User: A methionine sits in a loop of my target, a flavodoxin-like domain-containing protein, within a largely nonpolar patch where a 63-residue minibinder is modelled.

The target is: MKVLIVYDTVSPTRLTEKVAETIGGVLKEKGIEVDSFYVKDANVAILKNYDCLIAGAPTMAFRASNDMRKFLESLPHEDFSGKLAAAFDTQIQSRLSGSAVKGIEDKLKKLGFRLVTAPLIAYVEGKMNQMQLKEGELEKTKKWAQSIAETLQSHSS

The starting binder is: RWKELVEKFKKLLPEKDQESFKEFVKFMMKNWGPDSPDDFESEESMIFFLALALFYYKILFIN

In silico complex, binder last:
Amino acid sequence: MKVLIVYDTVSPTRLTEKVAETIGGVLKEKGIEVDSFYVKDANVAILKNYDCLIAGAPTMAFRASNDMRKFLESLPHEDFSGKLAAAFDTQIQSRLSGSAVKGIEDKLKKLGFRLVTAPLIAYVEGKMNQMQLKEGELEKTKKWAQSIAETLQSHSS
Amino acid sequence: RWKELVEKFKKLLPEKDQESFKEFVKFMMKNWGPDSPDDFESEESMIFFLALALFYYKILFIN
């Protein structure tokens, strides 16, 4: 079972990158092969080599970041049936943030991916240069990744 | 029309914040906005985007 993580990160403190690194670390600890790429470095051609795609981006203005949206739009209109996916975001805890993970999930489902679990929403706080994950969000991220690992390992039977 | 709306919204902030707000608007356009101001569906969607920008600016820079 091989996992590809693709993430965008835009804040100076690179919180979405930190979430992606945490997910990758937990999966690797469980013996899962993982590659992780910043979205601009991700090559859609390698996607066929992976069993699961985990996509994550920061949310603002009711949408995932533009580079994550471009990546998902660049995926070929092939049938990805038999491949798994999961989505995550980072966002300020506000009704005005919206839900970027729904858009990511909807695109992945239209391409034939099966979602392995509910999306991870990681809340952030602070001023622009001091943004940090809210207390408990890193542990929530680890638990989410552990759940994915368990699902992937039972699926490979 | 975009430039006029940006000027109107920045005037809702103290003068010391107006240039910083304009830079934040550029940051939001780059990362969450359409490719160009001409790609907004309507003036109403421009106004909505700038209202969100003002809201987030106050959270991220002022409090």

How do they meet?

Expert: That methionine is target M60. The binder's second helix covers it and reaches target V10 and N66, while the third lies against target F62, I92, L96 and M128. All structures and effects on binding here are computed, not measured.

User: If the binder carries F to W at position 27, does its binding get stronger?

Expert: Yes, it is predicted to. On the second helix, tryptophan keeps phenylalanine's contacts with target V10 and M128 and also reaches M60, so the larger ring probably fills this nonpolar space better. Binder Y56 gains a hydrogen bond to the backbone of target A61. This becomes the running best, the base for the next trial.

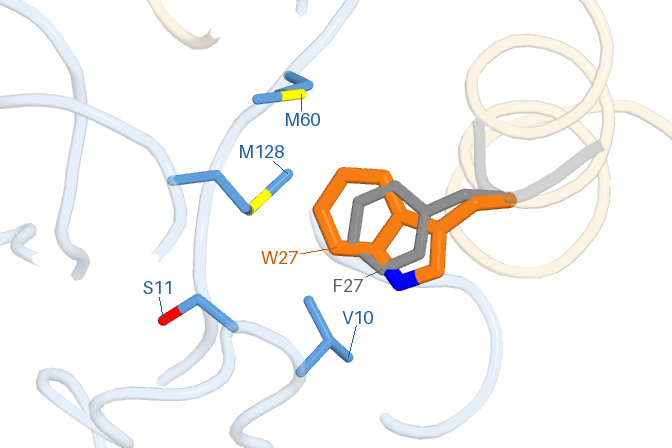
F to W at position 27, with the old side chain gray, the new one orange, and target V10, S11, M60 and M128 blue. These views use one predicted model apiece and draw its polar contacts as dashes; the text counts only contacts that most of the models share.

User: Does N to Q at position 31, with D to W at position 35, improve complementarity?

Expert: No, predicted binding worsens greatly. Binder N31 rests on target V10 and shares a backbone hydrogen bond with N66, while binder D35, in a loop, grazes target K70. The variant cannot be placed reliably, and neither replacement can be blamed alone.

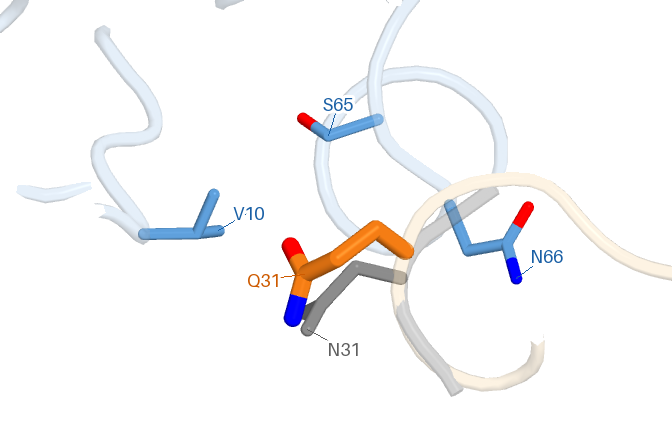
N to Q at position 31, overlaid on the earlier pose, with target V10, S65 and N66.

User: How's binding affected by W to Y at position 27 and F to W at position 55?

Expert: Hardly at all, in the prediction. Tyrosine loses target M60 but keeps V10 and M128, adding a hydrogen bond to the V10 backbone. On the third helix, either ring at 55 meets target S94 and L96. Neither replacement is kept.

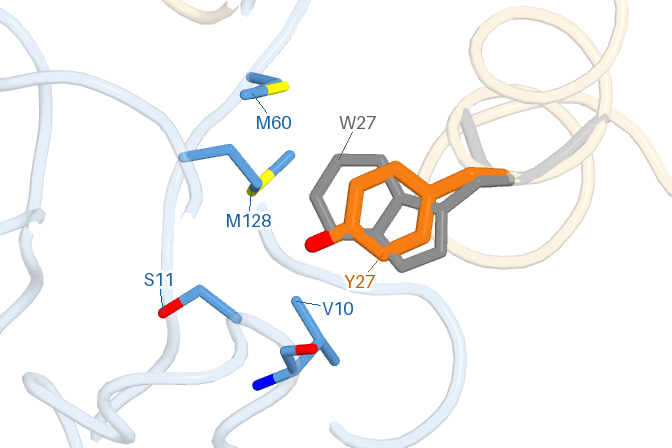
W to Y at position 27, with target V10, S11, M60 and M128.

User: Would K to I at position 30 be a step backward?

Expert: Yes, a large one for predicted binding, with no dependable pose. Binder K30, late in the second helix, hydrogen-bonds to target N66 through its backbone. Isoleucine could do that too, so the contact doesn't explain the loss.

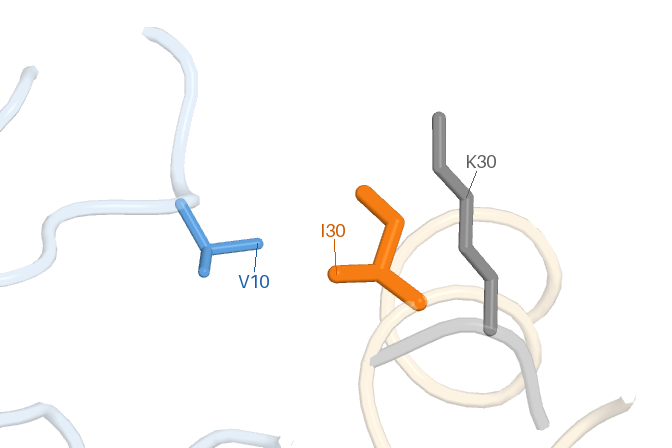
K to I at position 30, with target V10.

User: Assess whether F to L at position 49, with I to F at position 59, damages binding.

Expert: It does; predicted binding suffers badly. These third-helix residues lie against target A61 and I92, respectively, and the variant finds no convincing placement. Both remain hydrophobic, which suggests that shape matters at one or both.

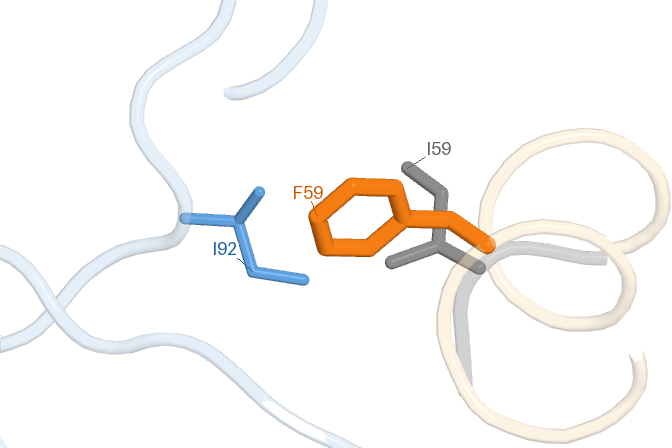
I to F at position 59, overlaid on the earlier pose, with target I92.

User: Would you expect M to F at position 28 and L to F at position 60 to help the binder engage?

Expert: Yes, they are expected to help. Binder F28 keeps methionine's contact with target M60 and adds A61. Binder F60 keeps leucine's contacts with target I92, M128 and M131, including the backbone hydrogen bond with M128, and adds target M60. Binder W27 and W32 gain hydrogen bonds to the target backbone, while binder F55 and Y56 lose some packing. The rings may enclose the central methionine better, though neither earns separate credit. The running best now carries both.

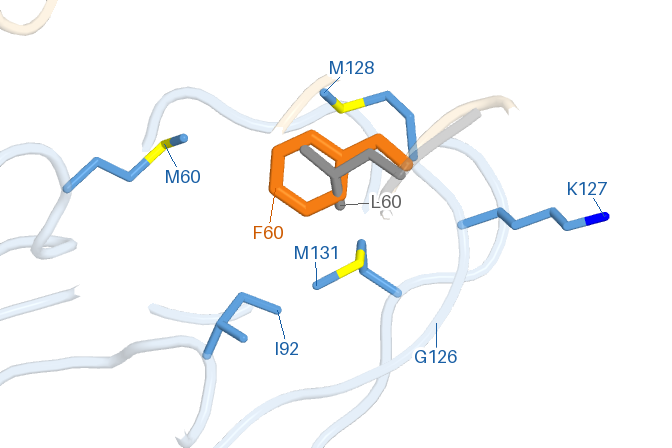
L to F at position 60, with target M60, I92, M128 and M131.

User: With W to M at position 27 and W to F at position 32, would binding get stronger?

Expert: No, it is predicted to weaken. Binder M27 only brushes target V10 and M128, losing M60 and the hydrogen bond to V10. Binder F32 still lies along the target's P58 to S65 loop, but lacks tryptophan's ring NH and its side-chain hydrogen bonds to the P58 and R63 backbone. Either loss could matter.

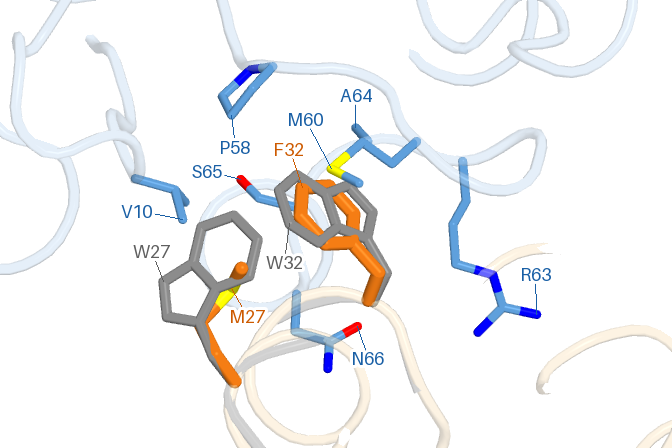
W to F at position 32 and W to M at position 27, with target V10, P58, M60 and R63.

User: Does N to I at position 31, with L to V at position 52, improve the fit?

Expert: No, modelled binding is far worse. Binder I31 retains target V10 and N66 and adds S65. On the third helix, the shorter V52 keeps target A61 but loses F62 and L96. Binder F24 and W27 also lose contacts. Thinner hydrophobic packing is a plausible cause, but the trial doesn't separate the replacements.

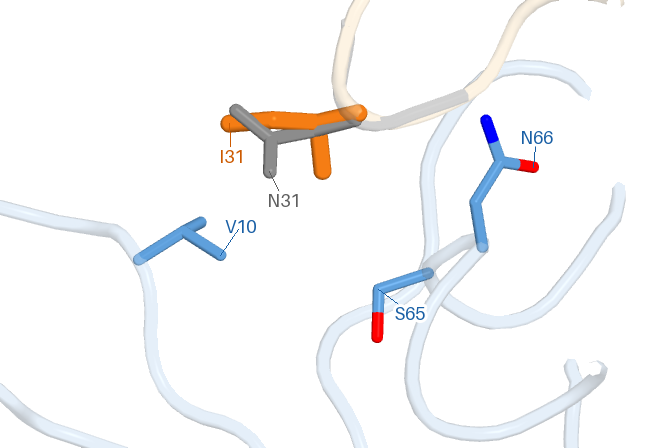
N to I at position 31, with target V10, S65 and N66.

User: How's binding affected by Y to I at position 56 and I to L at position 62?

Expert: Very negatively, the prediction says. In the running best, Y56 on the third helix presses against target M60, while the binder's loop residue I62 skims target K127. The variant's placement is uncertain; losing the ring may be responsible.

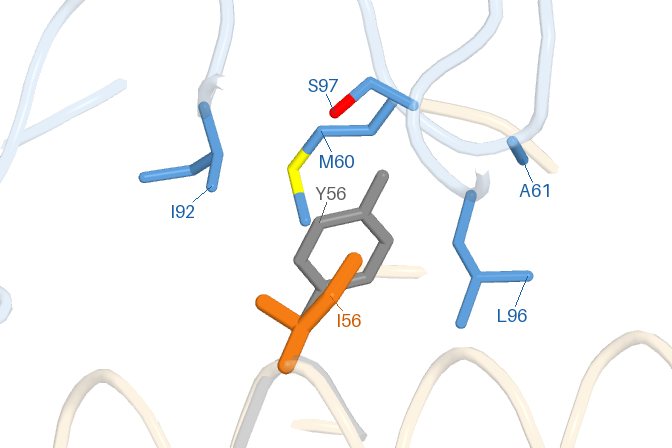
Y to I at position 56, overlaid on the earlier pose, with target M60, A61, I92, L96 and S97.

User: Would D to N at position 35, with Y to V at position 56, be a step backward?

Expert: Yes, predicted binding falls sharply, leaving no trustworthy pose. Neutral asparagine cannot keep the salt bridge that binder D35 now makes with target K70, and valine offers target M60 much less surface than tyrosine. Either could contribute.

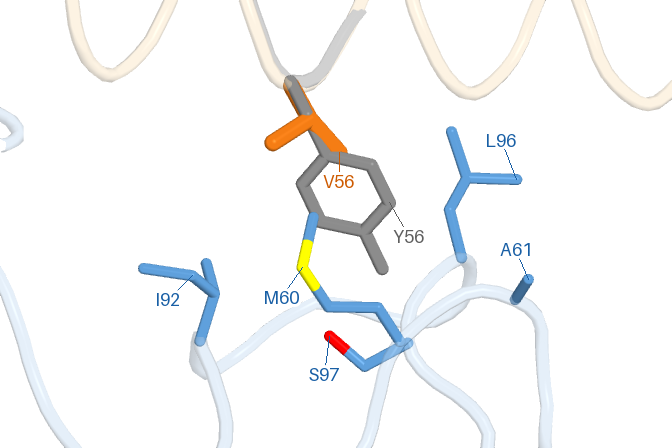
Y to V at position 56, overlaid on the earlier pose, with target M60, A61, I92, L96 and S97.

User: Assess whether W to Y at position 32, with Y to F at position 56, damages binding.

Expert: It does, severely, in the prediction. Binder W32 spreads across the loop around target M60, and binder Y56 touches that methionine. The variant has no clear placement, suggesting that aromatic character alone is insufficient at one or both positions.

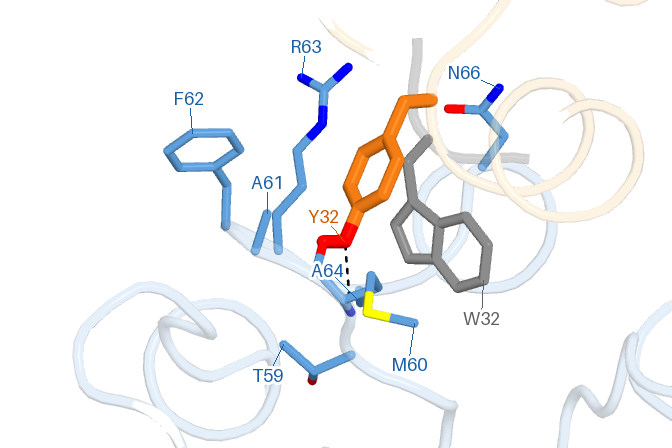
W to Y at position 32, with target T59, M60, R63 and N66.

User: Would you expect F to V at position 60 and F to Q at position 61 to help?

Expert: No, they are expected to hinder engagement greatly. Both rings end the third helix against target M128, and binder F60 also covers target M60, I92 and M131. A small side chain and a polar one probably cover this greasy surface poorly, though no reliable pose shows it.

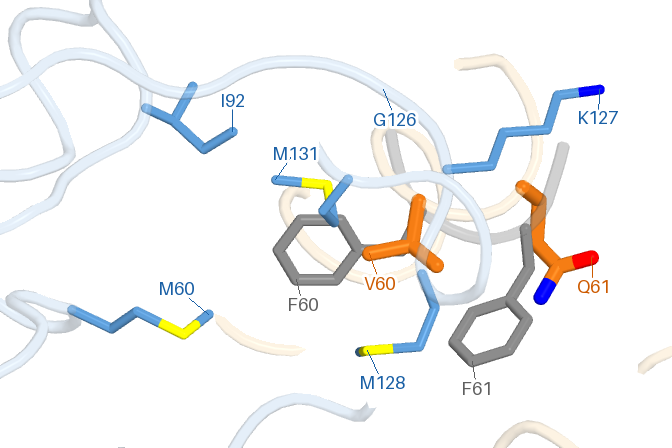
F to V at position 60 and F to Q at position 61, overlaid on the earlier pose, with target M60, I92, M128 and M131.

User: If the binder carries only Y to V at position 56, does binding get stronger?

Expert: No, it is predicted to weaken drastically, with no settled pose. Replacing this tyrosine is therefore enough by itself. Valine may be too short to reach target M60, and its branching is less suited to a helix.

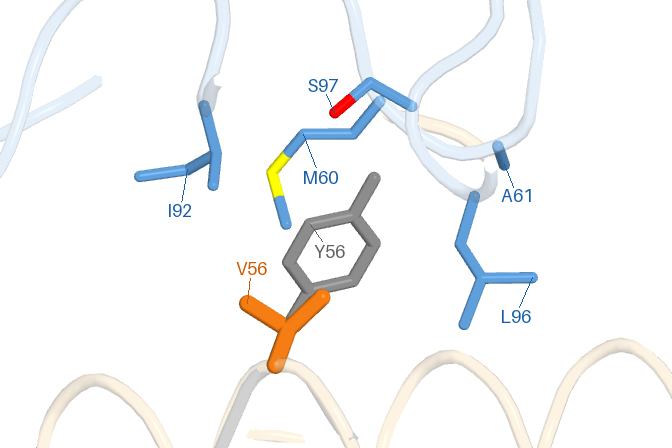
Y to V at position 56, overlaid on the earlier pose, with target M60, A61, I92, L96 and S97.

User: Does F to V at position 55 improve complementarity?

Expert: No, predicted binding is about unchanged. Valine touches target L96 as phenylalanine does, so a ring seems optional here. Binder Y56 gains contacts with target I92 and L96, while binder W32 loses its hydrogen bond to target P58. The running best keeps F55.

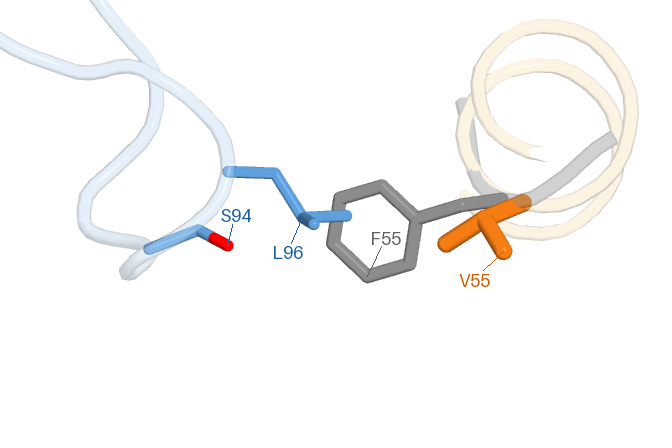
F to V at position 55, with target S94 and L96.

User: How's binding affected by N to M at position 31 and L to I at position 52?

Expert: Very negatively, as modelled. The binder shifts: its M31 leaves target V10 and N66 for the P58 to S65 loop, and its W32 loses target V10 and the hydrogen bond to P58. Binder I52 keeps none of leucine's contacts. Methionine may compete for tryptophan's place, but either replacement could drive the shift.

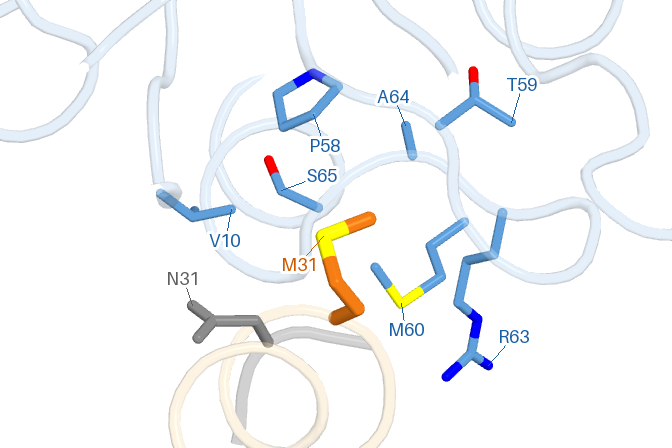
N to M at position 31, with target V10, P58, T59, M60, A64 and S65.

User: Would P to E at position 37, with I to A at position 62, be a step backward?

Expert: No, a predicted step forward. Loop position 37 has no lasting target contact either way. Binder A62 makes a backbone hydrogen bond to target K127, which isoleucine only skims, and target I92 now meets binder F55 and Y56 instead of I59. A smaller side chain may let the backbone approach, though the glutamate could help indirectly. Both join the running best.

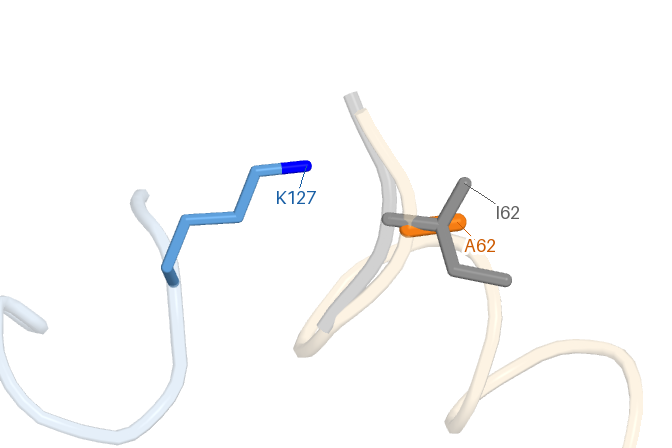
I to A at position 62, with target K127.

User: Assess whether F to M at position 24 damages binding.

Expert: It does; computed binding suffers heavily, and the pose becomes uncertain. Binder F24, on the second helix, lies against target M128. Its rigid ring may provide support that flexible methionine cannot.

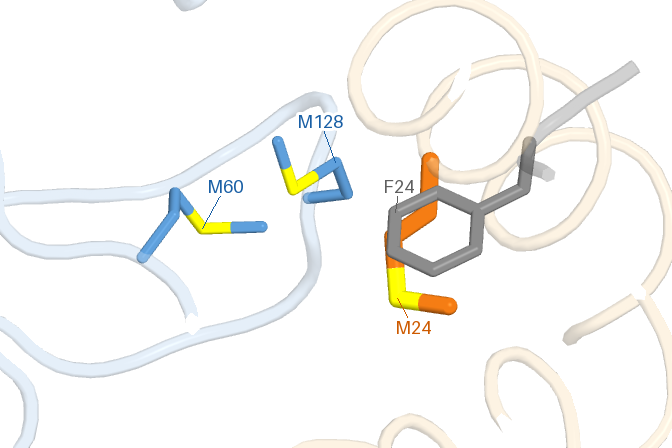
F to M at position 24, with target M60 and M128.

User: Would you expect F to L at position 48 to help the binder engage?

Expert: No, predicted engagement seems unaffected. Leucine gives up this third-helix position's contact with target F62, which suggests that the pairing of rings contributes little. The running best keeps F48.

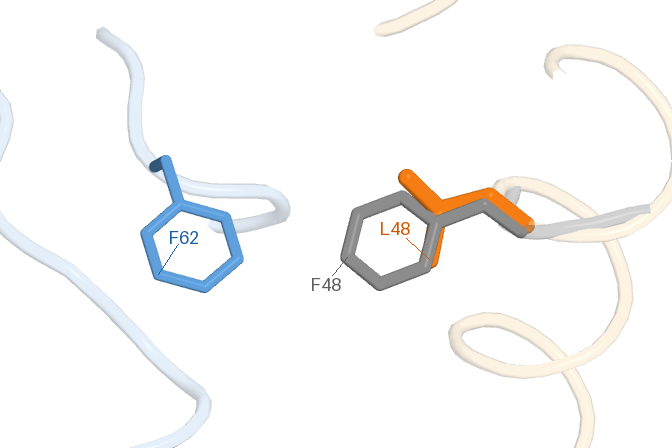
F to L at position 48, with target F62.

User: With F to D at position 24 and K to Y at position 30, would binding get stronger?

Expert: No, it is predicted to be far weaker, without a credible pose. Aspartate puts a charge where a ring meets nonpolar target M128, probably a poor match. Binder K30 bonds to target N66 through its backbone, so tyrosine's share is unclear.

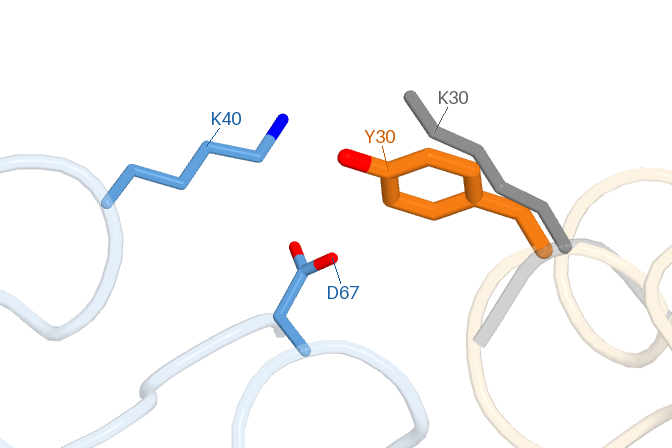
K to Y at position 30, overlaid on the earlier pose, with target K40 and D67.

User: Which design comes out best overall?

Expert: The one carrying W27, F28, E37, F60 and A62, which is predicted to bind far better than the start and has a confidently modelled interface.

Its sequence is: RWKELVEKFKKLLPEKDQESFKEFVKWFMKNWGPDSEDDFESEESMIFFLALALFYYKIFFAN

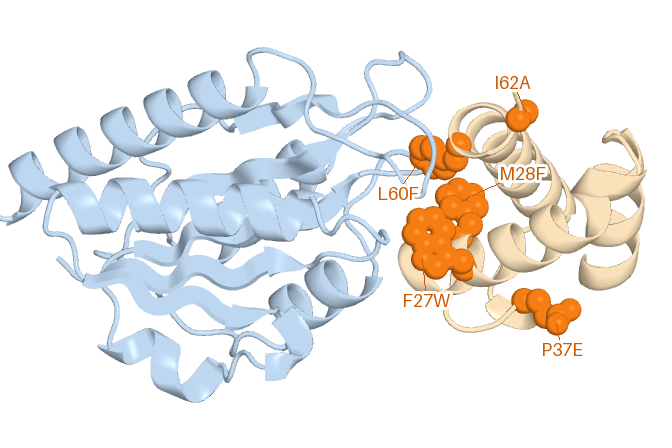
The whole final complex, with the target pale blue, the binder pale orange, and side chains that differ from the start as orange spheres.

User: What does this target want from a binder?

Expert: The predictions favor large aromatic side chains around target V10, M60, I92 and M128, supplied by binder F24, W27, F28, W32, Y56, F60 and F61. Single replacements support this at 24, 27 and 56; the rest depends on paired ones. They also favor keeping binder L52 against target A61 and F62, and binder K30 and N31 beside target N66. At the edges, the favored design pairs binder D35 with target K70, and the backbone of a small residue at 62 with target K127.

Binder positions 48 and 55 appear to tolerate smaller hydrophobic side chains. The predictions argue against removing the rings at 24 or 56, against isoleucine at 30, and, less directly, against replacing binder N31, W32 or L52 even with close relatives.